Lab notebook: antibody Fv substitutions against a bacterial toxin

Target, a bacterial toxin: MAVVQRTAQAEEDLIELWLYIVQDNLTAADRVLDEIEECFHTLADNPLMGRLRPDIAPELRYFVVGKYLILYRTVQNGVQIVRVIHGARDLPNLF
Starting antibody Fv, heavy chain (H:) and light chain (L:), each numbered sequentially: VH: EVQLVESGGGLVQPGGSLRLSCAASGFSLSKYAIHWVRQAPGKGLEWVAYISTSDGSTSYADSVKGRFTISADTSKNTAYLQMNSLRAEDTAVYYCARGGRLMPGTFWYWGQGTLVTVSS VL: DIQMTQSPSSLSASVGDRVTITCRASQSVELYLAWYQQKPGKAPKLLIYSINLLNSGVPSRFSGSRSGTDFTLTISSLQPEDFATYYCQQDKSTPVTFGQGTKVEIK

Structure prediction before any mutation:
Amino acid sequence: MAVVQRTAQAEEDLIELWLYIVQDNLTAADRVLDEIEECFHTLADNPLMGRLRPDIAPELRYFVVGKYLILYRTVQNGVQIVRVIHGARDLPNLF
Amino acid sequence: EVQLVESGGGLVQPGGSLRLSCAASGFSLSKYAIHWVRQAPGKGLEWVAYISTSDGSTSYADSVKGRFTISADTSKNTAYLQMNSLRAEDTAVYYCARGGRLMPGTFWYWGQGTLVTVSS
Amino acid sequence: DIQMTQSPSSLSASVGDRVTITCRASQSVELYLAWYQQKPGKAPKLLIYSINLLNSGVPSRFSGSRSGTDFTLTISSLQPEDFATYYCQQDKSTPVTFGQGTKVEIK
Repeated sequence: MAVVQRTAQAEEDLIELWLYIVQDNLTAADRVLDEIEECFHTLADNPLMGRLRPDIAPELRYFVVGKYLILYRTVQNGVQIVRVIHGARDLPNLF
Repeated sequence: EVQLVESGGGLVQPGGSLRLSCAASGFSLSKYAIHWVRQAPGKGLEWVAYISTSDGSTSYADSVKGRFTISADTSKNTAYLQMNSLRAEDTAVYYCARGGRLMPGTFWYWGQGTLVTVSS
Repeated sequence: DIQMTQSPSSLSASVGDRVTITCRASQSVELYLAWYQQKPGKAPKLLIYSINLLNSGVPSRFSGSRSGTDFTLTISSLQPEDFATYYCQQDKSTPVTFGQGTKVEIK
């Protein structure tokens, strides 16, 4: 199975988005988290699937799931998840 | 609707054994950790143990290590607490509880509790 | 292990009073601090998670705050249904630990 790695900031991003949603509905928050994590595995199996954003950082790629952007890099046999952010946020200010 | 229902409580002599069940509905036990929390009569809450079926991890309070075993059967969507070598201080209402996928030890859901009395 | 020291052990108050309950952690619990309400013969009910976030259906008269490792539950105007025992809890690490409880009684 291909590798999914997460930066410390990506882990913090997941907690932040989950806490935001759970204020309205715990089940919805858990479902969104499941969808994002399923997407991590899809990206690990298909690392080139996301589009390059070299304007933000070298070899950085992104992929959209729901309202969220997954920012990642390829690694040997998988991906490293760098950030998971809401799609309306200003990306340059997050690096 | 998420529900947790405990069963298996009762009267038992010191040194005896009892198995508690926590039947879960409205979610899959394969995705969530289950905790046991107990409360002696007139006393506060004491965490006892947890199991996470996703990675098979378990943890126990020092007061029960070596005597209690937590387990789960995901095909029955049920967690169990096997209590051996019971002592008078194990007398309590036993609750099972569940958190979220994140914050698994913050308990959004509780069962009604089942009373265990350890007495000669 | 992280110890949670809760005070007072009991208090008496009248409907409409402002009530504060404090809880001190022996070390940092980061955001993993919760408050529960329990009425006699019932299971605990989650009031507040992540220090200050109200659980669904919890009235806005409840609030939580932190100063360092000291945490406060506040009820701004006590109602008849708020007479209960309250527990703080950390979920930073196992063993999961609770404060000793604060019984809020009718004056």

Structures and outcomes here were all computed, not measured: each call on binding is a prediction resting on a score of the modelled interface.

1. Step 1 combined H:G100W and H:W108I, both in CDR-H3. In the template, here the starting design, H:G100 only grazed toxin W18, L26 and D30, while H:W108 lay against W18 and L26. Putting the pair into the binder was predicted to lower affinity for the toxin sharply, so the template stayed. Neither new side chain could be placed reliably. A likely reason is mismatched size, with bulk added at 100 and removed at 108, though the two effects cannot be separated.

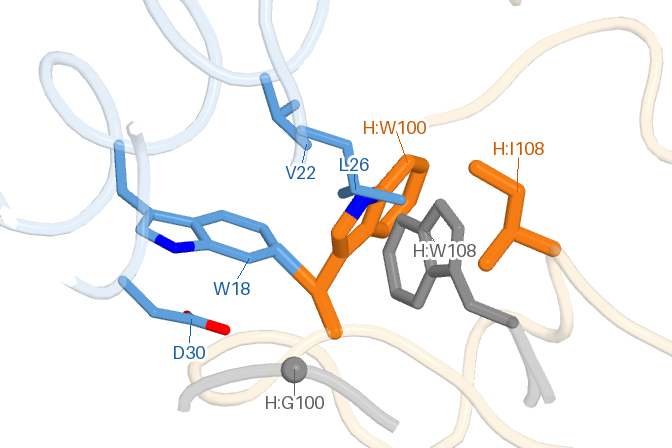
Close-up of H:G100W and H:W108I, old side chains gray and new ones orange, with toxin W18, V22, L26 and D30 in blue. These views use one predicted model apiece and draw its polar contacts as dashes; the discussion ignores those that don't recur across predictions.

2. Step 2 paired two neighbours in CDR-H3, H:R101K and H:L102A. H:R101 made a backbone H-bond to toxin D30, packed against D30, and formed salt bridges with D34 and E37. H:L102 packed against I15, W18 and L33. After the substitutions, the binder was modelled to hold the toxin more tightly than the template did, and both were carried forward. H:K101 kept the backbone H-bond and the D34 salt bridge but not the one with E37. H:A102 touched only W18, and H:K31 lost its salt bridge with D34. The gain came despite fewer contacts, which therefore do not explain it; a smaller side chain at 102 may simply have fitted better.

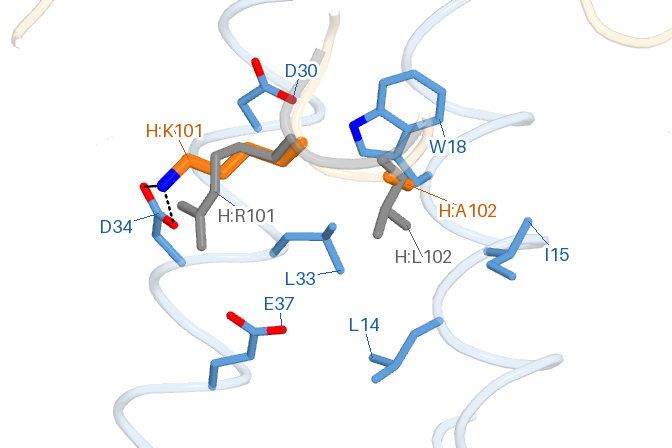
Close-up of H:R101K and H:L102A with toxin L14, I15, W18, D30, L33, D34 and E37.

3. Step 3 tried H:G100L with L:Y49N. H:G100 still skimmed W18, L26 and D30; L:Y49, a framework residue, packed on toxin L19 and V22. Put simply, the pair was predicted to make this binder stick far less tightly, and the template was kept. Neither new residue had a dependable position. Asparagine is small and polar, probably a poor partner for L19 and V22, but leucine at 100 may have done as much harm.

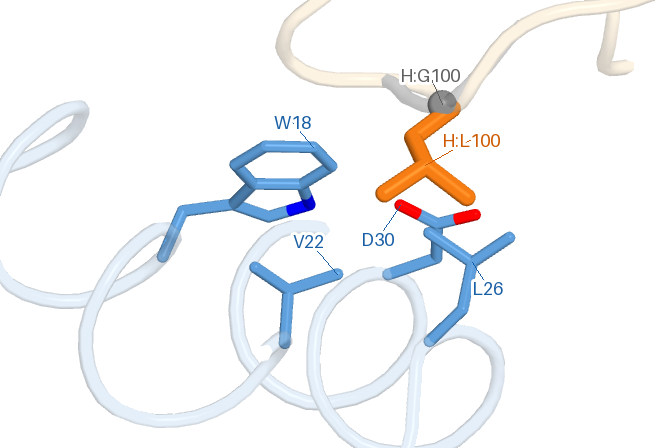
Close-up of H:G100L, laid onto the earlier design's pose, with toxin W18, V22, L26 and D30.

4. Step 4 joined H:R98M and H:G100R in CDR-H3. H:R98 formed a salt bridge with toxin D30, and H:G100 sat lightly beside W18, L26 and D30. With both in the binder, affinity for the toxin was predicted to fall steeply; the template did not change. The model gave no trustworthy placement for either side chain. Methionine carries no charge to answer D30, a plausible cause, though the arginine at 100 was not tested apart from it.

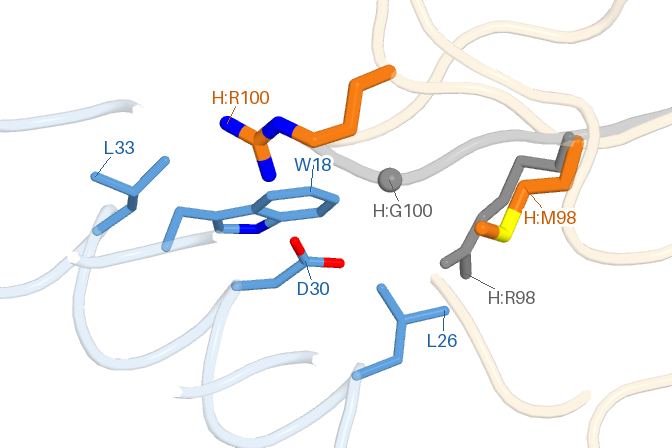
Close-up of H:G100R and H:R98M, laid onto the earlier design's pose, with toxin W18, L26, D30 and L33.

5. Step 5 made three substitutions: H:A102L and H:W108F in CDR-H3, and L:L31Y in CDR-L1. H:A102 packed on toxin W18, H:W108 on W18, V22 and L26, and L:L31 brushed I15 and L19. After them, the binder was expected to hold on much more loosely than the template, which stayed in place. Yet H:L102 reached I15, W18 and L33, H:F108 kept the tryptophan's contacts, and L:Y31 packed on I15. The contacts do not explain the drop; added bulk at 102 and 31 may have strained the fit.

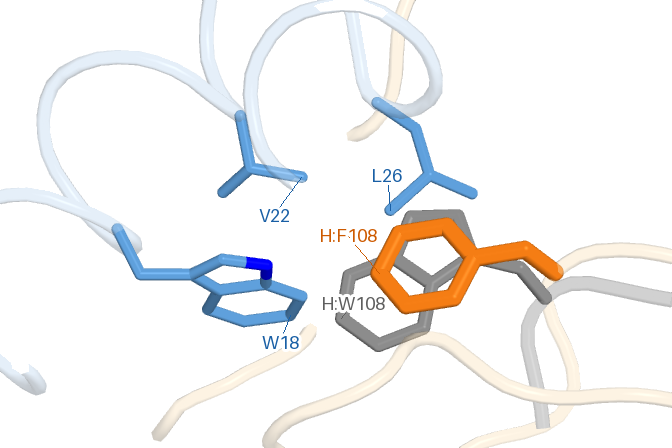
Close-up of H:W108F with toxin W18, V22 and L26.

6. Step 6 changed H:A33E in CDR-H1, H:S52D in CDR-H2 and L:V96L in CDR-L3. None of the original residues had a steady contact with the toxin. Put simply, the trio was predicted to leave the binder sticking about as before, and the template was retained. The new residues made no steady contact either, which fits the flat result.

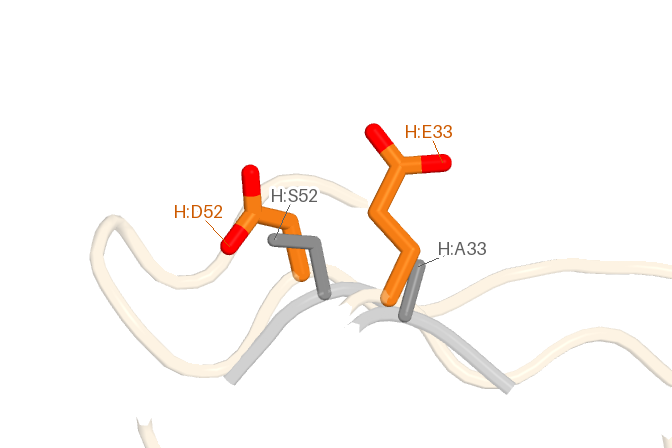
Close-up of H:A33E and H:S52D, with no toxin residue close enough to be drawn.

7. Step 7 tested H:K101F in CDR-H3 with L:Y32M in CDR-L1. H:K101 held toxin D30 through its backbone and D34 through a salt bridge, while L:Y32 lightly touched I15. Placing both in the binder was predicted to cut affinity for the toxin severely, so neither was kept. Both new side chains were left without a reliable position. Phenylalanine cannot pair with the acidic D34, the likeliest loss, although the light-chain change came with it.

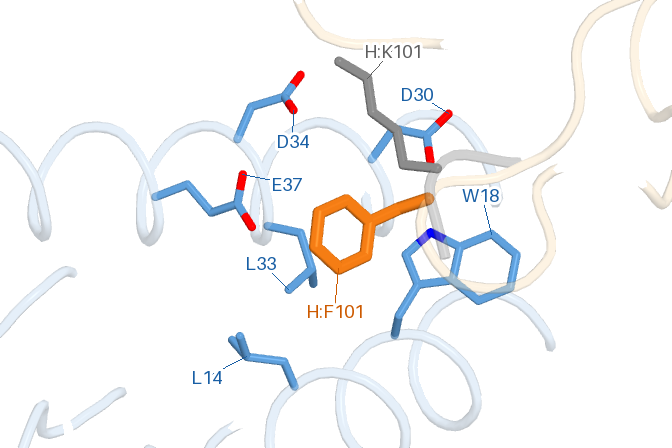
Close-up of H:K101F with toxin L14, W18, D30, L33, D34 and E37.

8. Step 8 put H:K101R beside H:M103Y. H:K101 made the contacts with D30 and D34 just described, and H:M103 packed on toxin W18. After this pair, the binder was modelled to grip the toxin far more loosely than the template, which remained. Neither residue was confidently placed. Since arginine keeps the positive charge, the bulkier, more polar tyrosine at 103 is one suspect, but the pair was not split.

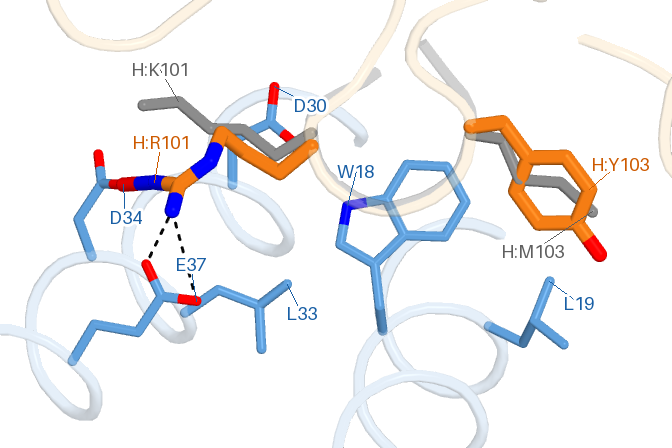
Close-up of H:K101R and H:M103Y with toxin W18, L19, D30, L33, D34 and E37.

9. Step 9 combined H:G100V with L:Y32F. H:G100 barely met W18, L26 and D30, and L:Y32 barely met I15. Put simply, the two were predicted to make the binder stick much less tightly, and the template stood. H:V100 packed on W18 and L26, and L:F32 on I15. Elsewhere, H:M103 lost W18, H:Y109 lost L26, and L:Y49 exchanged L19 for W18, while H:K101 gained L33. Valine's extra bulk probably displaced neighbouring contacts.

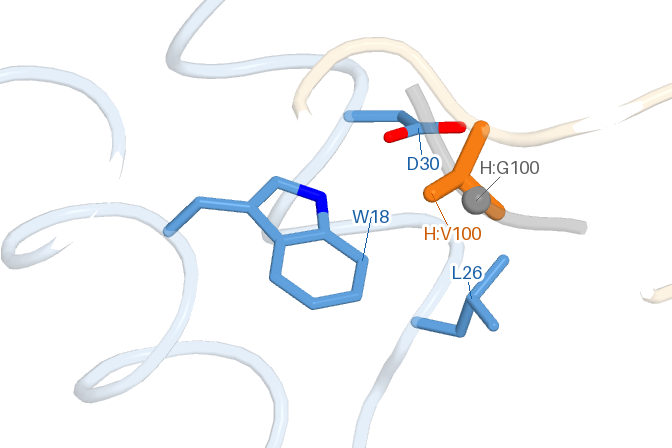
Close-up of H:G100V with toxin W18, L26 and D30.

10. Step 10 introduced H:R98Y and H:G100K. H:R98 was salt-bridged to toxin D30, and H:G100 lay loosely near W18, L26 and D30. With these in the binder, predicted affinity for the toxin fell heavily, and the template was unchanged. No dependable pose emerged for either residue. Tyrosine has no positive charge for D30, and the lysine at 100 evidently did not make up for it in the model.

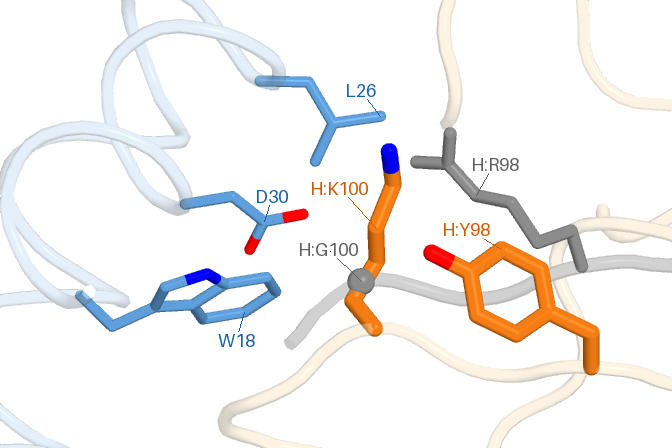
Close-up of H:G100K and H:R98Y with toxin W18, L26 and D30.

11. Step 11 stayed on the light chain: L:L31H in CDR-L1, with L:S50E and L:L53E in CDR-L2. L:L31 brushed I15 and L19, L:S50 packed on L19, and L:L53 packed on L19 and Q23. After these substitutions, the binder was predicted to hold on far more loosely than the template, which was kept. L:H31 had no steady contact, L:E50 still packed on L19, and L:E53 only grazed Q23; H:K101 gained L33. Acidic side chains probably suited greasy L19 poorly.

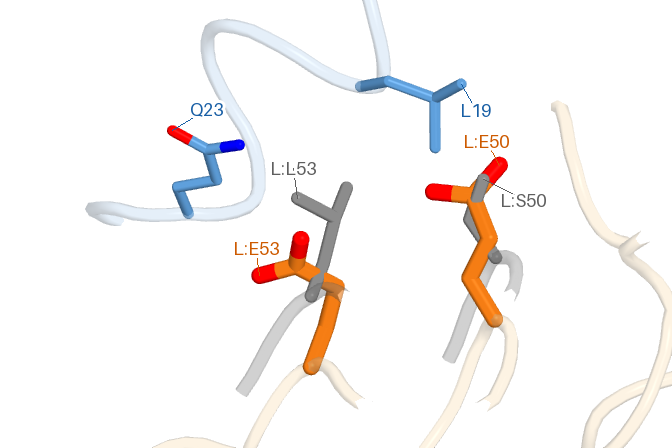
Close-up of L:L53E and L:S50E with toxin L19 and Q23.

12. Step 12 took H:A102V and H:Y109H, both in CDR-H3. H:A102 packed on toxin W18 and H:Y109 on L26. Put simply, the pair was predicted to make the binder stick far less tightly, leaving the template as it was. H:V102 reached I15 as well as W18, but H:H109 scarcely touched L26. Histidine, more polar than tyrosine, probably made a weaker partner for L26, though valine's share is unknown.

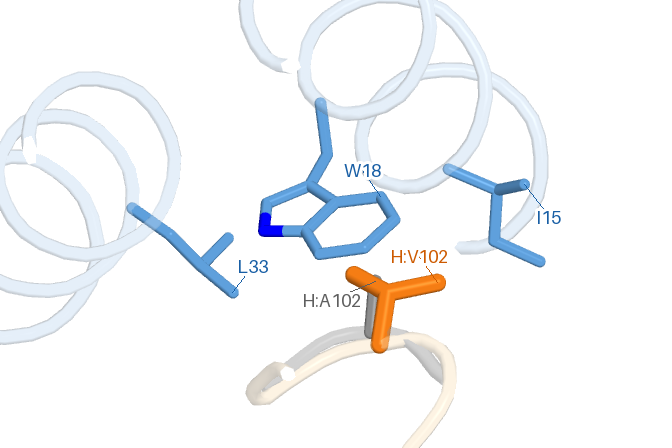
Close-up of H:A102V with toxin I15, W18 and L33.

13. Step 13 combined H:M103L with L:L31I and L:L33F, the latter two in CDR-L1. H:M103 packed on toxin W18, L:L31 brushed I15 and L19, and L:L33 had no steady contact. With all three in the binder, affinity for the toxin was predicted to rise, and they joined the template. H:L103 still packed on W18, L:I31 still brushed I15 and L19, and L:F33 stayed out of contact. The contacts therefore do not show where the gain arose, only that the greasy character facing W18 was preserved.

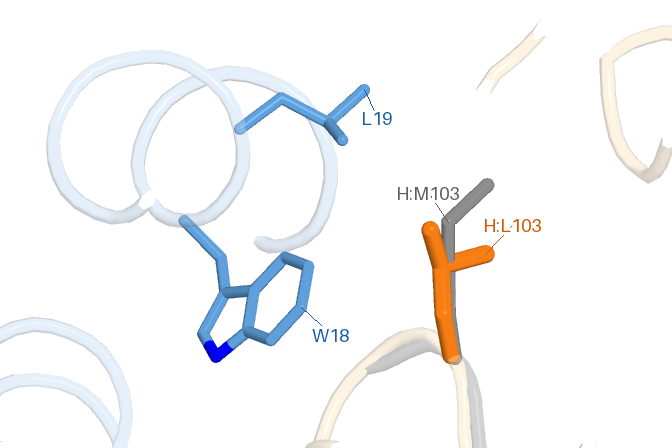
Close-up of H:M103L with toxin W18 and L19.

14. Step 14 made H:G100S, H:K101R and H:P104T in CDR-H3. H:G100 skimmed W18, L26 and D30; H:K101 held D30 by its backbone and D34 by a salt bridge; H:P104 had no steady contact. After the change, the binder was modelled to hold on more loosely than the updated template, which was kept. H:R101 added a salt bridge with E37, H:K31 regained one with D34, and H:S100 packed on W18, but L:Y49 lost L19. More charge pairing evidently did not compensate, and the culprit among the three is unclear.

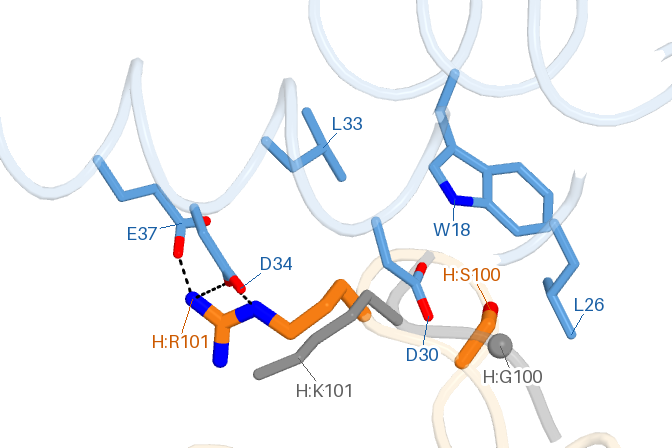
Close-up of H:K101R and H:G100S with toxin W18, L26, D30, L33, D34 and E37.

15. Step 15 placed H:G100L next to H:K101W. H:G100 was again only lightly in touch with W18, L26 and D30, and H:K101 bound D30 and D34 as before. Put simply, the pair was predicted to make this binder stick far less tightly, and the template held. Neither side chain settled into a credible position. Tryptophan brings no charge for D34, a likely part of the loss, with leucine's bulk at 100 the other candidate.

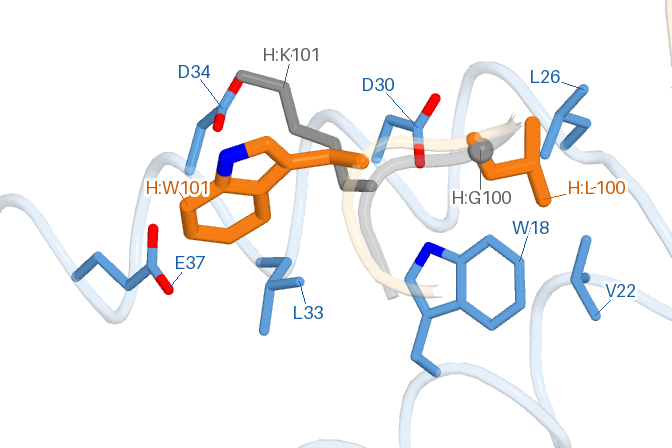
Close-up of H:K101W and H:G100L, laid onto the earlier design's pose, with toxin W18, V22, L26, D30, L33, D34 and E37.

16. Step 16 tried H:L29I in CDR-H1 with H:G100A in CDR-H3. H:L29 had no steady contact, and H:G100 barely met W18, L26 and D30. Putting both into the binder was predicted to lower affinity for the toxin, and they were not kept. H:I29 remained out of contact, while H:A100 packed on W18. Even a methyl group may have been unwelcome at 100, though H:L29I was not tested alone.

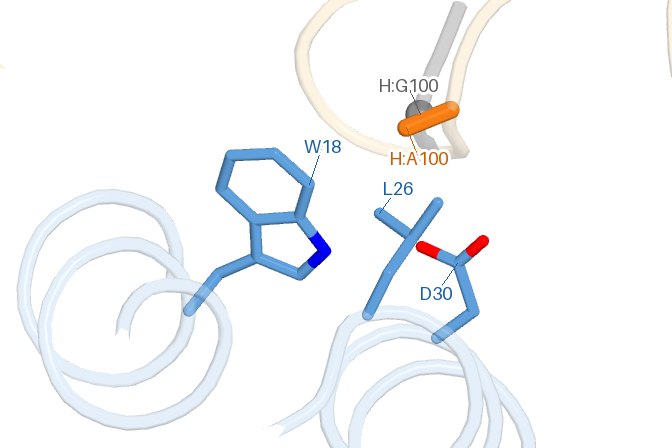
Close-up of H:G100A with toxin W18, L26 and D30.

The template from step 13 therefore finished as the best design, carrying H:R101K, H:L102A, H:M103L, L:L31I and L:L33F. It was predicted to bind far better than the starting Fv.

Final antibody Fv: VH: EVQLVESGGGLVQPGGSLRLSCAASGFSLSKYAIHWVRQAPGKGLEWVAYISTSDGSTSYADSVKGRFTISADTSKNTAYLQMNSLRAEDTAVYYCARGGKALPGTFWYWGQGTLVTVSS VL: DIQMTQSPSSLSASVGDRVTITCRASQSVEIYFAWYQQKPGKAPKLLIYSINLLNSGVPSRFSGSRSGTDFTLTISSLQPEDFATYYCQQDKSTPVTFGQGTKVEIK

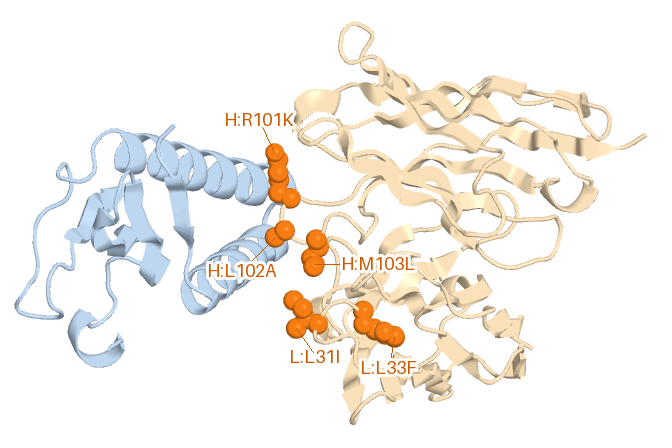
The whole final complex, toxin pale blue and binder pale orange, with the side chains that differ from the start as orange spheres.

What this toxin wants from a binder, as far as the predictions go, is a CDR-H3 that matches a helical surface with both greasy and acidic parts. On the acidic side, they favored positive charge at H:98 for D30 and at H:101 for D34. Uncharged replacements at either position always came with large predicted losses, and lysine at 101 was in both improved designs, while returning to arginine never helped. H:Y32 also held D30 by an H-bond, but was never varied.

On the greasy side, W18 and L26 were met by H:W108 and H:Y109, where large aromatic residues were favored. A small side chain at H:102 and leucine at H:103 served W18 well; larger residues at 102 gained contacts yet ranked far lower. On the light chain, L:Y49 covered L19 and V22, and greasy residues at L:31 and L:53 looked safer than polar or acidic ones, although tyrosine at 31 was also part of a losing set.

The clearest thing to avoid was any side chain at H:G100: greasy, charged or small, each came with a predicted loss. Nearly all these substitutions were tested in company, so the lessons for single positions remain inferences, firmest where different partners led to the same result.